The starting design is a 71-residue minibinder whose three helices lie against a galectin from a teleost fish.

Target sequence: VFFAIRGAQYIYTILVNGPLPYDLPLHAGIMPRLLITIVGEPVPGGNRFHVDFVREHDVVFHFNPRFHENTIVRNTQLGGCWGPEEREGGFPFVQGRQFELKILVETDGFKVAMDGVHLLEFEHRTGGMEDVTRLHIEGDLILFSAAPSMI

Starting design: SEEEDELIKRNFKRMSRRYRRLVMRLIDRELRIVEKEMAEPEKYSEEEREENREMYRQLMKYKRMLLPYLN

Structure prediction before any mutation:
Amino acid sequence: VFFAIRGAQYIYTILVNGPLPYDLPLHAGIMPRLLITIVGEPVPGGNRFHVDFVREHDVVFHFNPRFHENTIVRNTQLGGCWGPEEREGGFPFVQGRQFELKILVETDGFKVAMDGVHLLEFEHRTGGMEDVTRLHIEGDLILFSAAPSMI
Amino acid sequence: SEEEDELIKRNFKRMSRRYRRLVMRLIDRELRIVEKEMAEPEKYSEEEREENREMYRQLMKYKRMLLPYLN
Repeated sequence: VFFAIRGAQYIYTILVNGPLPYDLPLHAGIMPRLLITIVGEPVPGGNRFHVDFVREHDVVFHFNPRFHENTIVRNTQLGGCWGPEEREGGFPFVQGRQFELKILVETDGFKVAMDGVHLLEFEHRTGGMEDVTRLHIEGDLILFSAAPSMI
Repeated sequence: SEEEDELIKRNFKRMSRRYRRLVMRLIDRELRIVEKEMAEPEKYSEEEREENREMYRQLMKYKRMLLPYLN
């Protein structure tokens, strides 16, 4: 099958639609029923990317798929110090395959689904959801969109 | 267009060094794919060969444009 035009369009999308790292403002902070939908594709030959929910200098939820470790590492960084890593569960990401990642904020934590299938949960380790005003995305990922909504 | 080319350069320069290197690797990978297809023209229609040549030109344009800013 001939895909030459698709390849150049792929590169074009990366170059014109917003490079990584990407910061999505969350002006009202996070709250229960806030849904973040991310459409992306792990790059061929890449290792890792992360999605961070950020409060000033802290990362309240670090979501970090790592291909070379076949693991999704989750953690919180407070005052420059990482807490204990959570690593349990599957690894559904495939280099070169587009995904839709949904991160739902709930009262007790974050629920994460990929392509409509539940993936993992991460309990809140801190309060102050209203102060989590930025989503940061970085790493070996082609980002097509990142959008907040309320369900 | 010249406006698009300037946007592309500006966006590339804003990327981290690691991400710029990744994008260049992707361009090179796509070039290798199209070069293989161009080396086997009998497998494709004339329309497909024309599309392949256009793909090659576009990818080479990006490579030439962005290589100076890779570091």

The binder's first helix meets target Tyr12, Leu15, Val16 and Pro19. Its second runs from target Gly7 and Ile11 across to Val43 and Asp140, and its third covers target Ala4 to Ala8 along with Ile11 and Leu15. The structures and binding effects described here come from computation, not experiment. Every substitution is made in the binder, on the running best, which is initially the starting design.

The first mutant has isoleucine in place of both Met15, which rests on target Pro19, and Leu22, which touches target Val43 and Asp140. Its predicted affinity sinks below the running best. No reliable bound arrangement emerges. Isoleucine branches near the backbone and may fit one or both sites poorly.

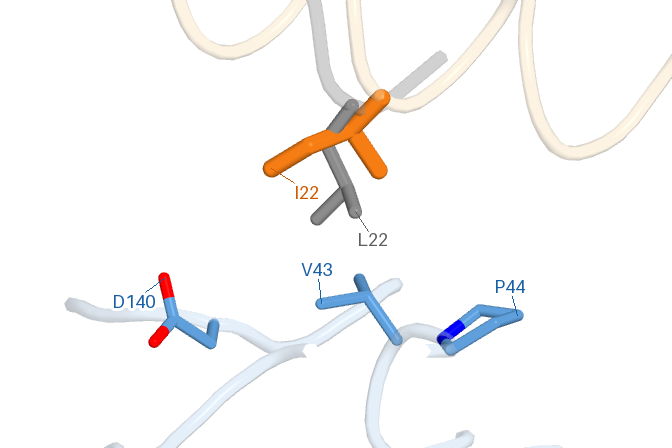
Isoleucine in place of Leu22 near target Val43, Pro44 and Asp140, with the old side chain gray, the new one orange and target residues blue. Here and below, any dashes link polar atoms that lie close in one sampled model; only those that persist from model to model count as bonds in the text.

Methionine in place of Leu26, which contacts target Val43, comes with leucine in place of Glu48, which has no lasting partner. The pair is predicted to compromise affinity. The binder's placement becomes uncertain, so contacts cannot explain the loss.

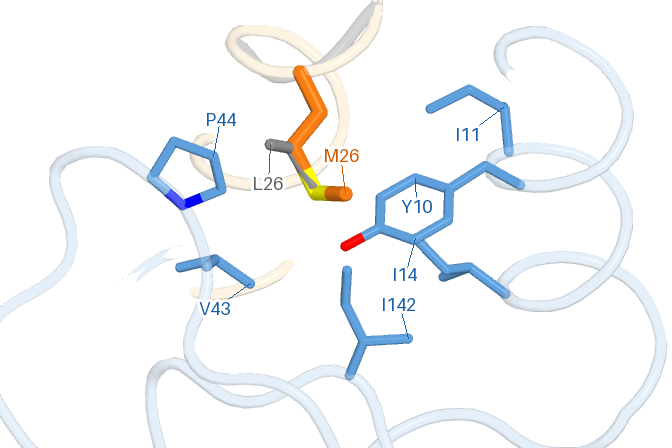
Methionine in place of Leu26, overlaid on the earlier pose near target Ile11, Ile14 and Val43.

Another mutant has methionine in place of Ile8, which lies on target Leu15 and Val16, and glutamate in place of Met55, which covers target Ala4, Ile5, Gly7 and Ala8. In the model, this binder appears to outbind the running best by a wide margin. Met8 adds target Tyr12 to its contacts, while Glu55 lies against target Gly7 and Ala8 and hydrogen bonds to the Ala8 backbone. Wider nonpolar coverage and a polar anchor may both contribute. Both substitutions carry forward.

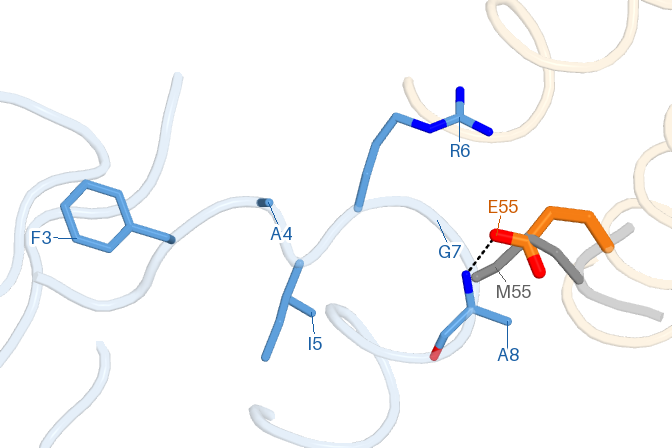
Glutamate in place of Met55, beside target residues Phe3 to Ala8.

Tyrosine in place of Leu22, the neighbor of target Val43 and Asp140, is combined with valine in place of Tyr62, which spans target Ala8, Ile11, Tyr12 and Leu15. This mutant is predicted to be a much weaker binder than the running best. Tyr22 finds no stable partner, and Val62 only grazes target Ile11 and Leu15. Valine is probably too small to cover the surface that the ring did.

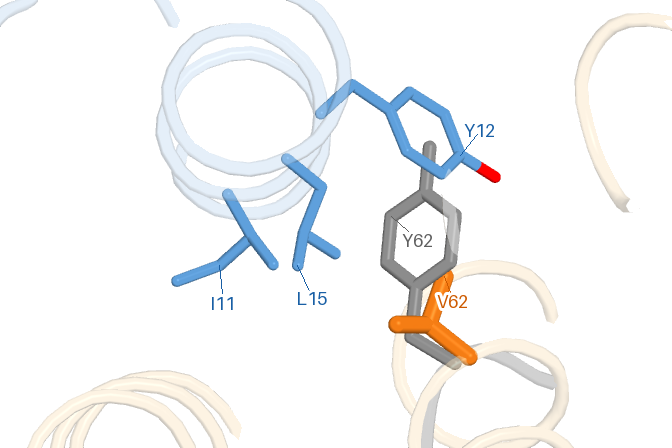
Valine in place of Tyr62 near target Ile11, Tyr12 and Leu15, with the old binder overlaid on the new pose.

Valine in place of Ile33, which makes no regular contact, accompanies phenylalanine in place of Glu55, the partner of target Gly7 and Ala8. According to the structural model, the pair greatly decreases binding. Val33 stays unengaged, and Phe55 leans on target Arg6. Its ring cannot make the hydrogen bond to the target backbone, a plausible source of the loss.

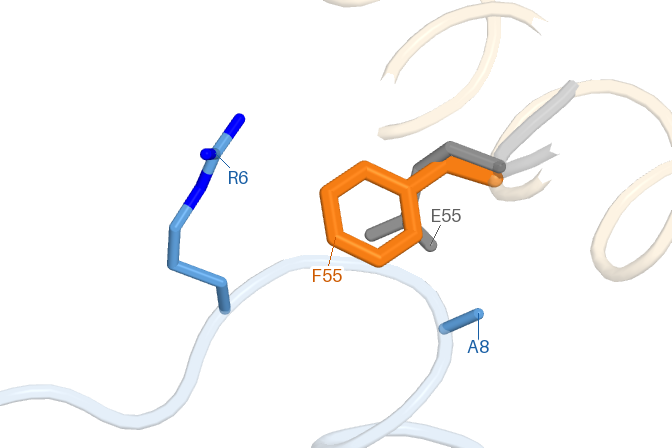
Phenylalanine in place of Glu55 near target Arg6 and Ala8, with the old binder overlaid on the new pose.

Lysine goes in place of both Met15, on target Pro19, and Glu30, on target Gly7. Following these substitutions, the modelled complex shows severely impaired binding and no dependable geometry. Positive charge may be unwelcome against the nonpolar proline or in the neighborhood of target Arg6.

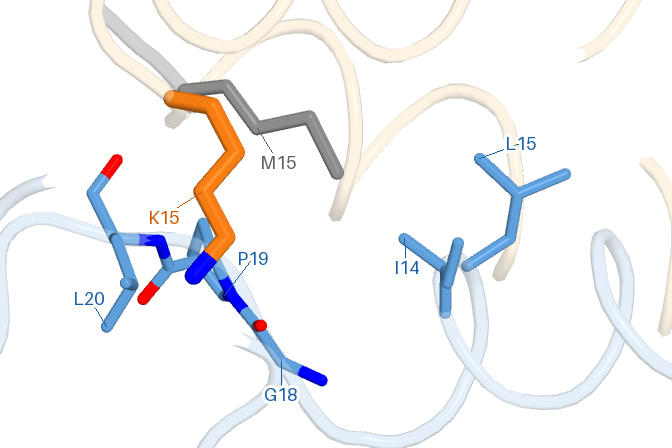
Lysine in place of Met15, overlaid on the earlier pose near target Leu15, Pro19 and Leu20.

Isoleucine in place of Glu4, which touches and hydrogen bonds to target Tyr12, is paired with methionine in place of Arg29, which brushes target Pro44. Predicted affinity falls far below the running best. Ile4 scarcely reaches target Tyr12 and Val16, and Met29 has no steady partner. Both sites may prefer long polar side chains, as is common at the wet rim of an interface.

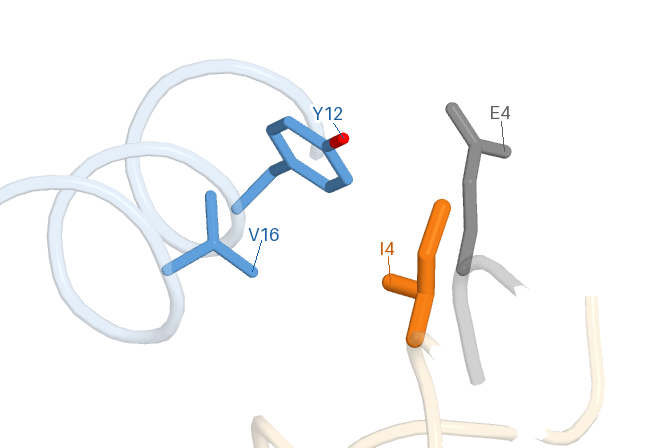
Isoleucine in place of Glu4, near target Tyr12 and Val16.

Methionine in place of Leu26, here resting on target Pro44, is tried with tyrosine in place of Glu37, which forms a salt bridge with target Arg6. The pair sharply compromises computed affinity. Met26 reaches target Ile11, Ile14, Ile142 and Phe144, but Tyr37 merely skims target Val1. Binder Arg14 and Leu22 also lose their contacts with target Pro19 and Asp140, respectively. The new packing seemingly fails to repay the lost charge pair and these disruptions.

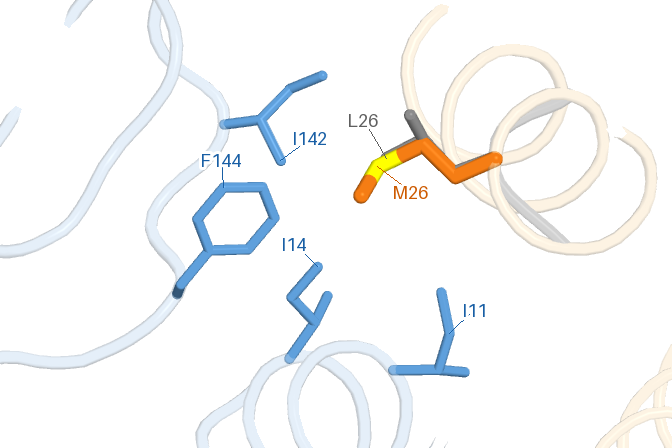
Methionine in place of Leu26 near target Ile11, Ile14, Ile142 and Phe144, with the old binder overlaid on the new pose.

Methionine in place of Leu26 also appears with isoleucine in place of Arg29; both original residues touch target Pro44, the arginine only lightly. This binder is expected to underperform the running best considerably. Met26 meets target Ile11, Ile14 and Val43, while Ile29 holds no contact. Methionine has now featured in three setbacks with different companions, suggesting that leucine's shape suits this site better, though no mutant tests it alone.

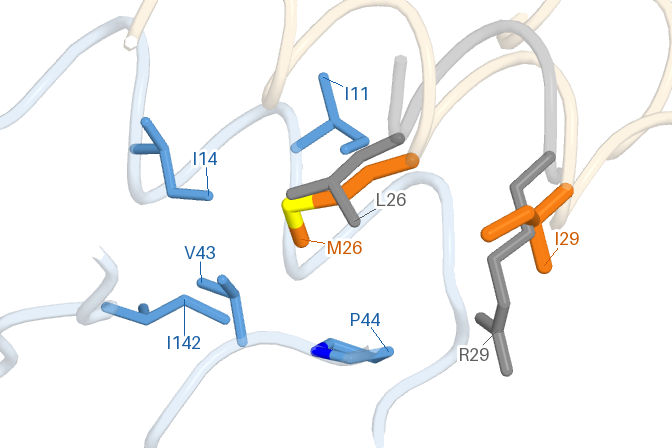
Methionine in place of Leu26 and isoleucine in place of Arg29, near target Ile11, Ile14, Val43 and Pro44.

Histidine in place of Glu30, on target Gly7, comes with aspartate in place of Glu37, the salt-bridge partner of target Arg6. The mutant is computed to be a far weaker binder than the running best. His30 keeps the glycine contact, but Asp37 loses the arginine. Being one carbon shorter, it probably cannot deliver its charge far enough.

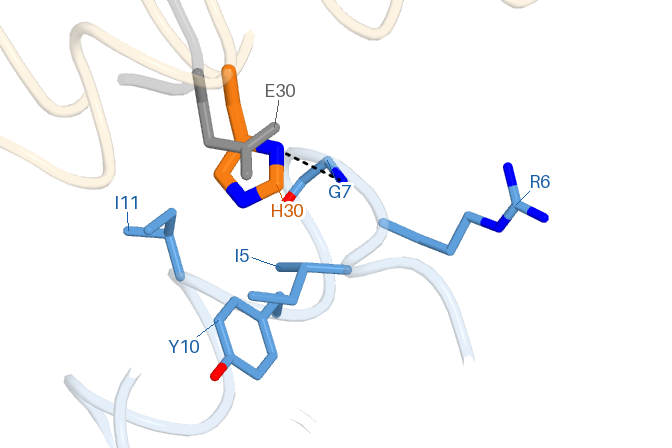
Histidine in place of Glu30, near target Arg6, Gly7, Tyr10 and Ile11.

Phenylalanine in place of Leu22, beside target Val43 and Asp140, joins leucine in place of Ile27, on target Ile11. According to the model, binding decreases steeply. Leu27 retains its partner, while Phe22 shifts to target Pro44 and Ile142. Binder Tyr19 loses its hold on target Leu20 and the Leu141 backbone, and the bridge from binder Glu37 to target Arg6 disappears. The bulky ring may displace the second helix.

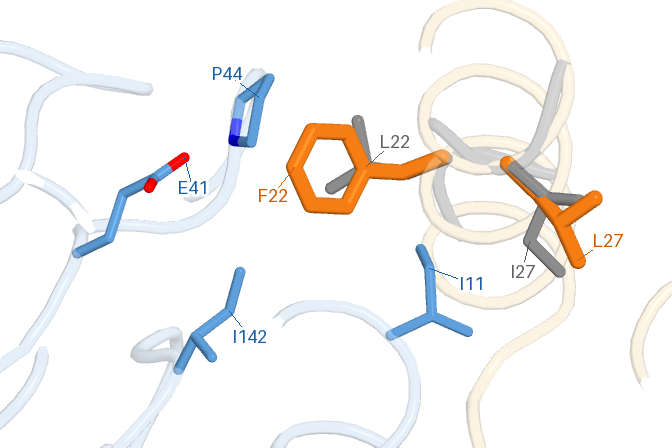
Phenylalanine in place of Leu22 and leucine in place of Ile27 near target Ile11, Pro44 and Ile142, with the old binder overlaid on the new pose.

Glutamine in place of Leu22, again at target Val43 and Asp140, is coupled with arginine in place of Glu30, at target Gly7. The predicted complex shows greatly impaired binding, and no trustworthy pose is found. A polar amide may suit the valine poorly, and arginine repeats the charge reversal tried with lysine.

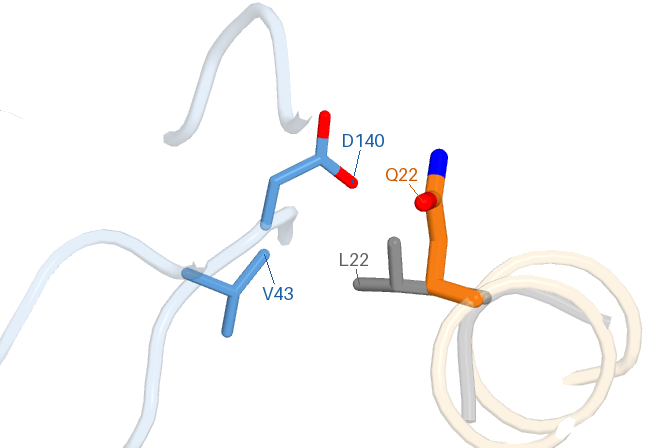
Glutamine in place of Leu22, overlaid on the earlier pose near target Val43 and Asp140.

Glutamine goes in place of Asn11, which touches target Pro19 and hydrogen bonds to the backbone of target Leu15, and glutamate in place of Tyr56, which has no consistent contact. Predicted affinity rises above the running best. Gln11 gives up that hydrogen bond but lies against both target residues, while Glu56 remains unengaged. Binder Met15 gains target Leu15 and binder Arg29 settles on target Pro44, although binder Glu4 loses its hydrogen bond. Better nonpolar packing may outweigh the lost bonds. Both substitutions are retained.

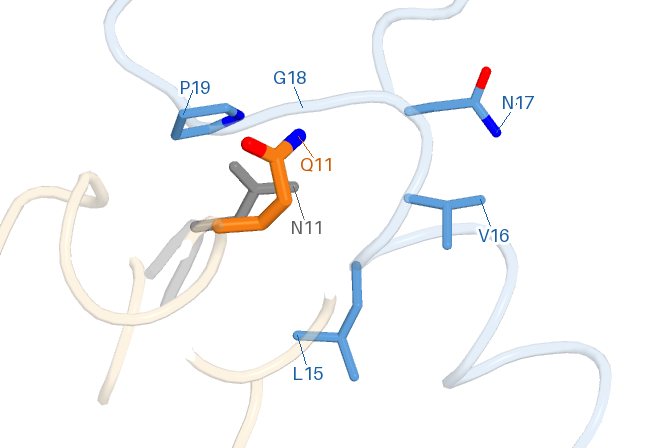
Glutamine in place of Asn11, beside target residues Leu15 to Pro19.

Asparagine in place of Gln11, which lies on target Leu15 and Pro19, is combined with glycine in place of Pro41, a loop residue without steady target contact. The pair is predicted to compromise affinity heavily. Asn11 regains the backbone hydrogen bond, and binder Glu4 recovers its bond too. However, binder Met8 leaves target Tyr12, binder Met15 leaves target Leu15, and the Glu37 bridge to target Arg6 breaks. The result fits a preference for glutamine, though glycine may also loosen the binder's loop.

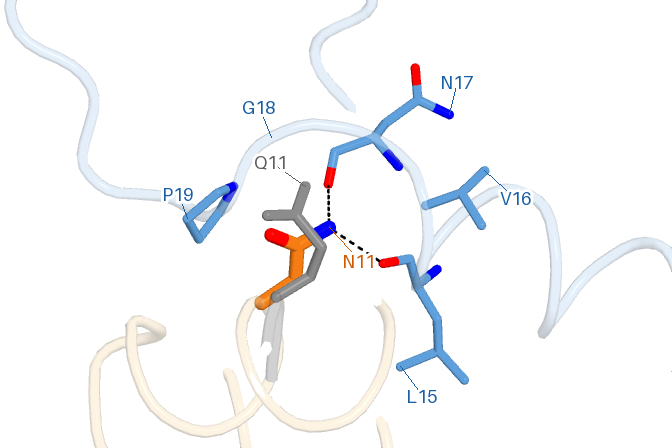
Asparagine in place of Gln11, beside target residues Leu15 to Pro19.

Aspartate in place of Val23, which lightly touches target Ile14 and Leu15, accompanies leucine in place of Arg29, on target Pro44. The modelled binder appears to fall far short of the running best, with no convincing bound position. Burying a carboxylate beside nonpolar residues is likely costly, and losing the arginine may add to the penalty.

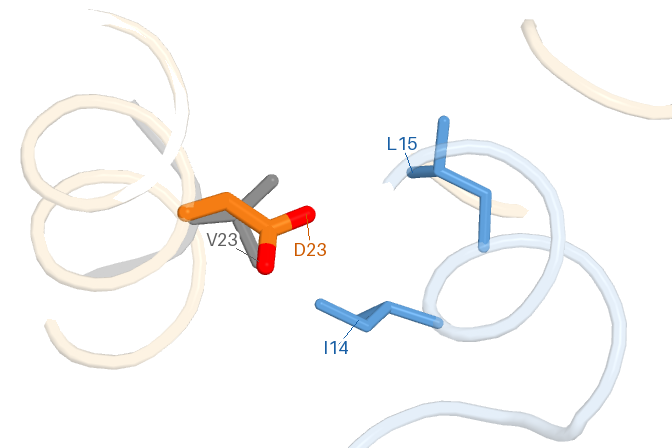
Aspartate in place of Val23, overlaid on the earlier pose near target Ile14 and Leu15.

Isoleucine in place of Phe12, which contacts target Leu15, comes with aspartate in place of Glu55, which lies on target Gly7 and Ala8 and bonds to the Ala8 backbone. This mutant is predicted to be a stronger binder than the running best. Ile12 keeps its partner, while Asp55 preserves the glutamate's interactions and adds a salt bridge to target Arg6. Binder Glu4 again hydrogen bonds to target Tyr12, and binder Gln11 bonds to the backbone of target Asn17, though some packing on target Tyr12 and Leu15 is lost. The shorter acid may be better placed to serve both backbone and arginine, but its share of the gain is not isolated. Both substitutions are kept.

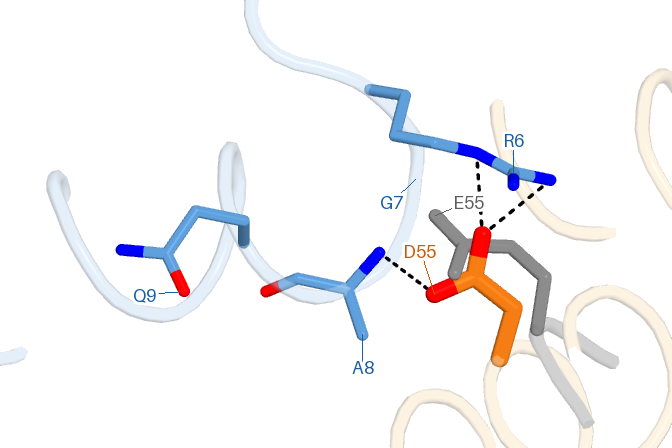
Aspartate in place of Glu55, near target Arg6, Gly7, Ala8 and Gln9.

This mutant is the overall best, with a confidently modelled interface and predicted binding far above the start. It differs from the starting design at Met8, Gln11, Ile12, Asp55 and Glu56.

Final design: SEEEDELMKRQIKRMSRRYRRLVMRLIDRELRIVEKEMAEPEKYSEEEREENREDERQLMKYKRMLLPYLN

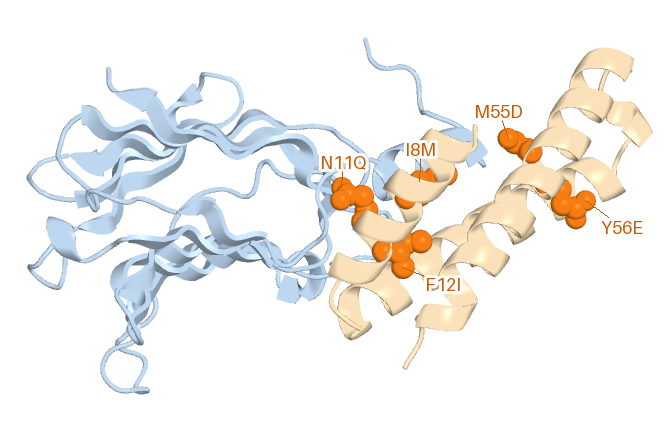
The whole final complex, with the target pale blue, the binder pale orange and side chains that differ from the start as orange spheres.

The predictions favor a binder that covers the target's nonpolar Ile11, Ile14, Leu15 and Val16 and secures the edges with polar groups. On the binder, Met8, Ile12, Val23, Ile27, Leu59 and the broad ring of Tyr62 supply that cover, while Gln11 and Met15 lie on target Pro19. An acid at binder position 55, with aspartate in the best design, bonds to the backbone of target Ala8 and joins binder Glu51 in pairing with target Arg6. Across the site, leucines at binder positions 22 and 26 fit target Val43, binder Tyr19 bonds to the backbone of target Leu141, and binder Arg18 pairs with target Asp140.

Because the substitutions came in pairs, individual preferences remain inferences. The predictions favor keeping glutamate at binder positions 4, 30 and 37 and arginine at 29. They disfavor aromatic, polar or beta-branched replacements for Leu22, methionine at 26, charge at 15 or 23, phenylalanine at 55, and a small side chain at 62.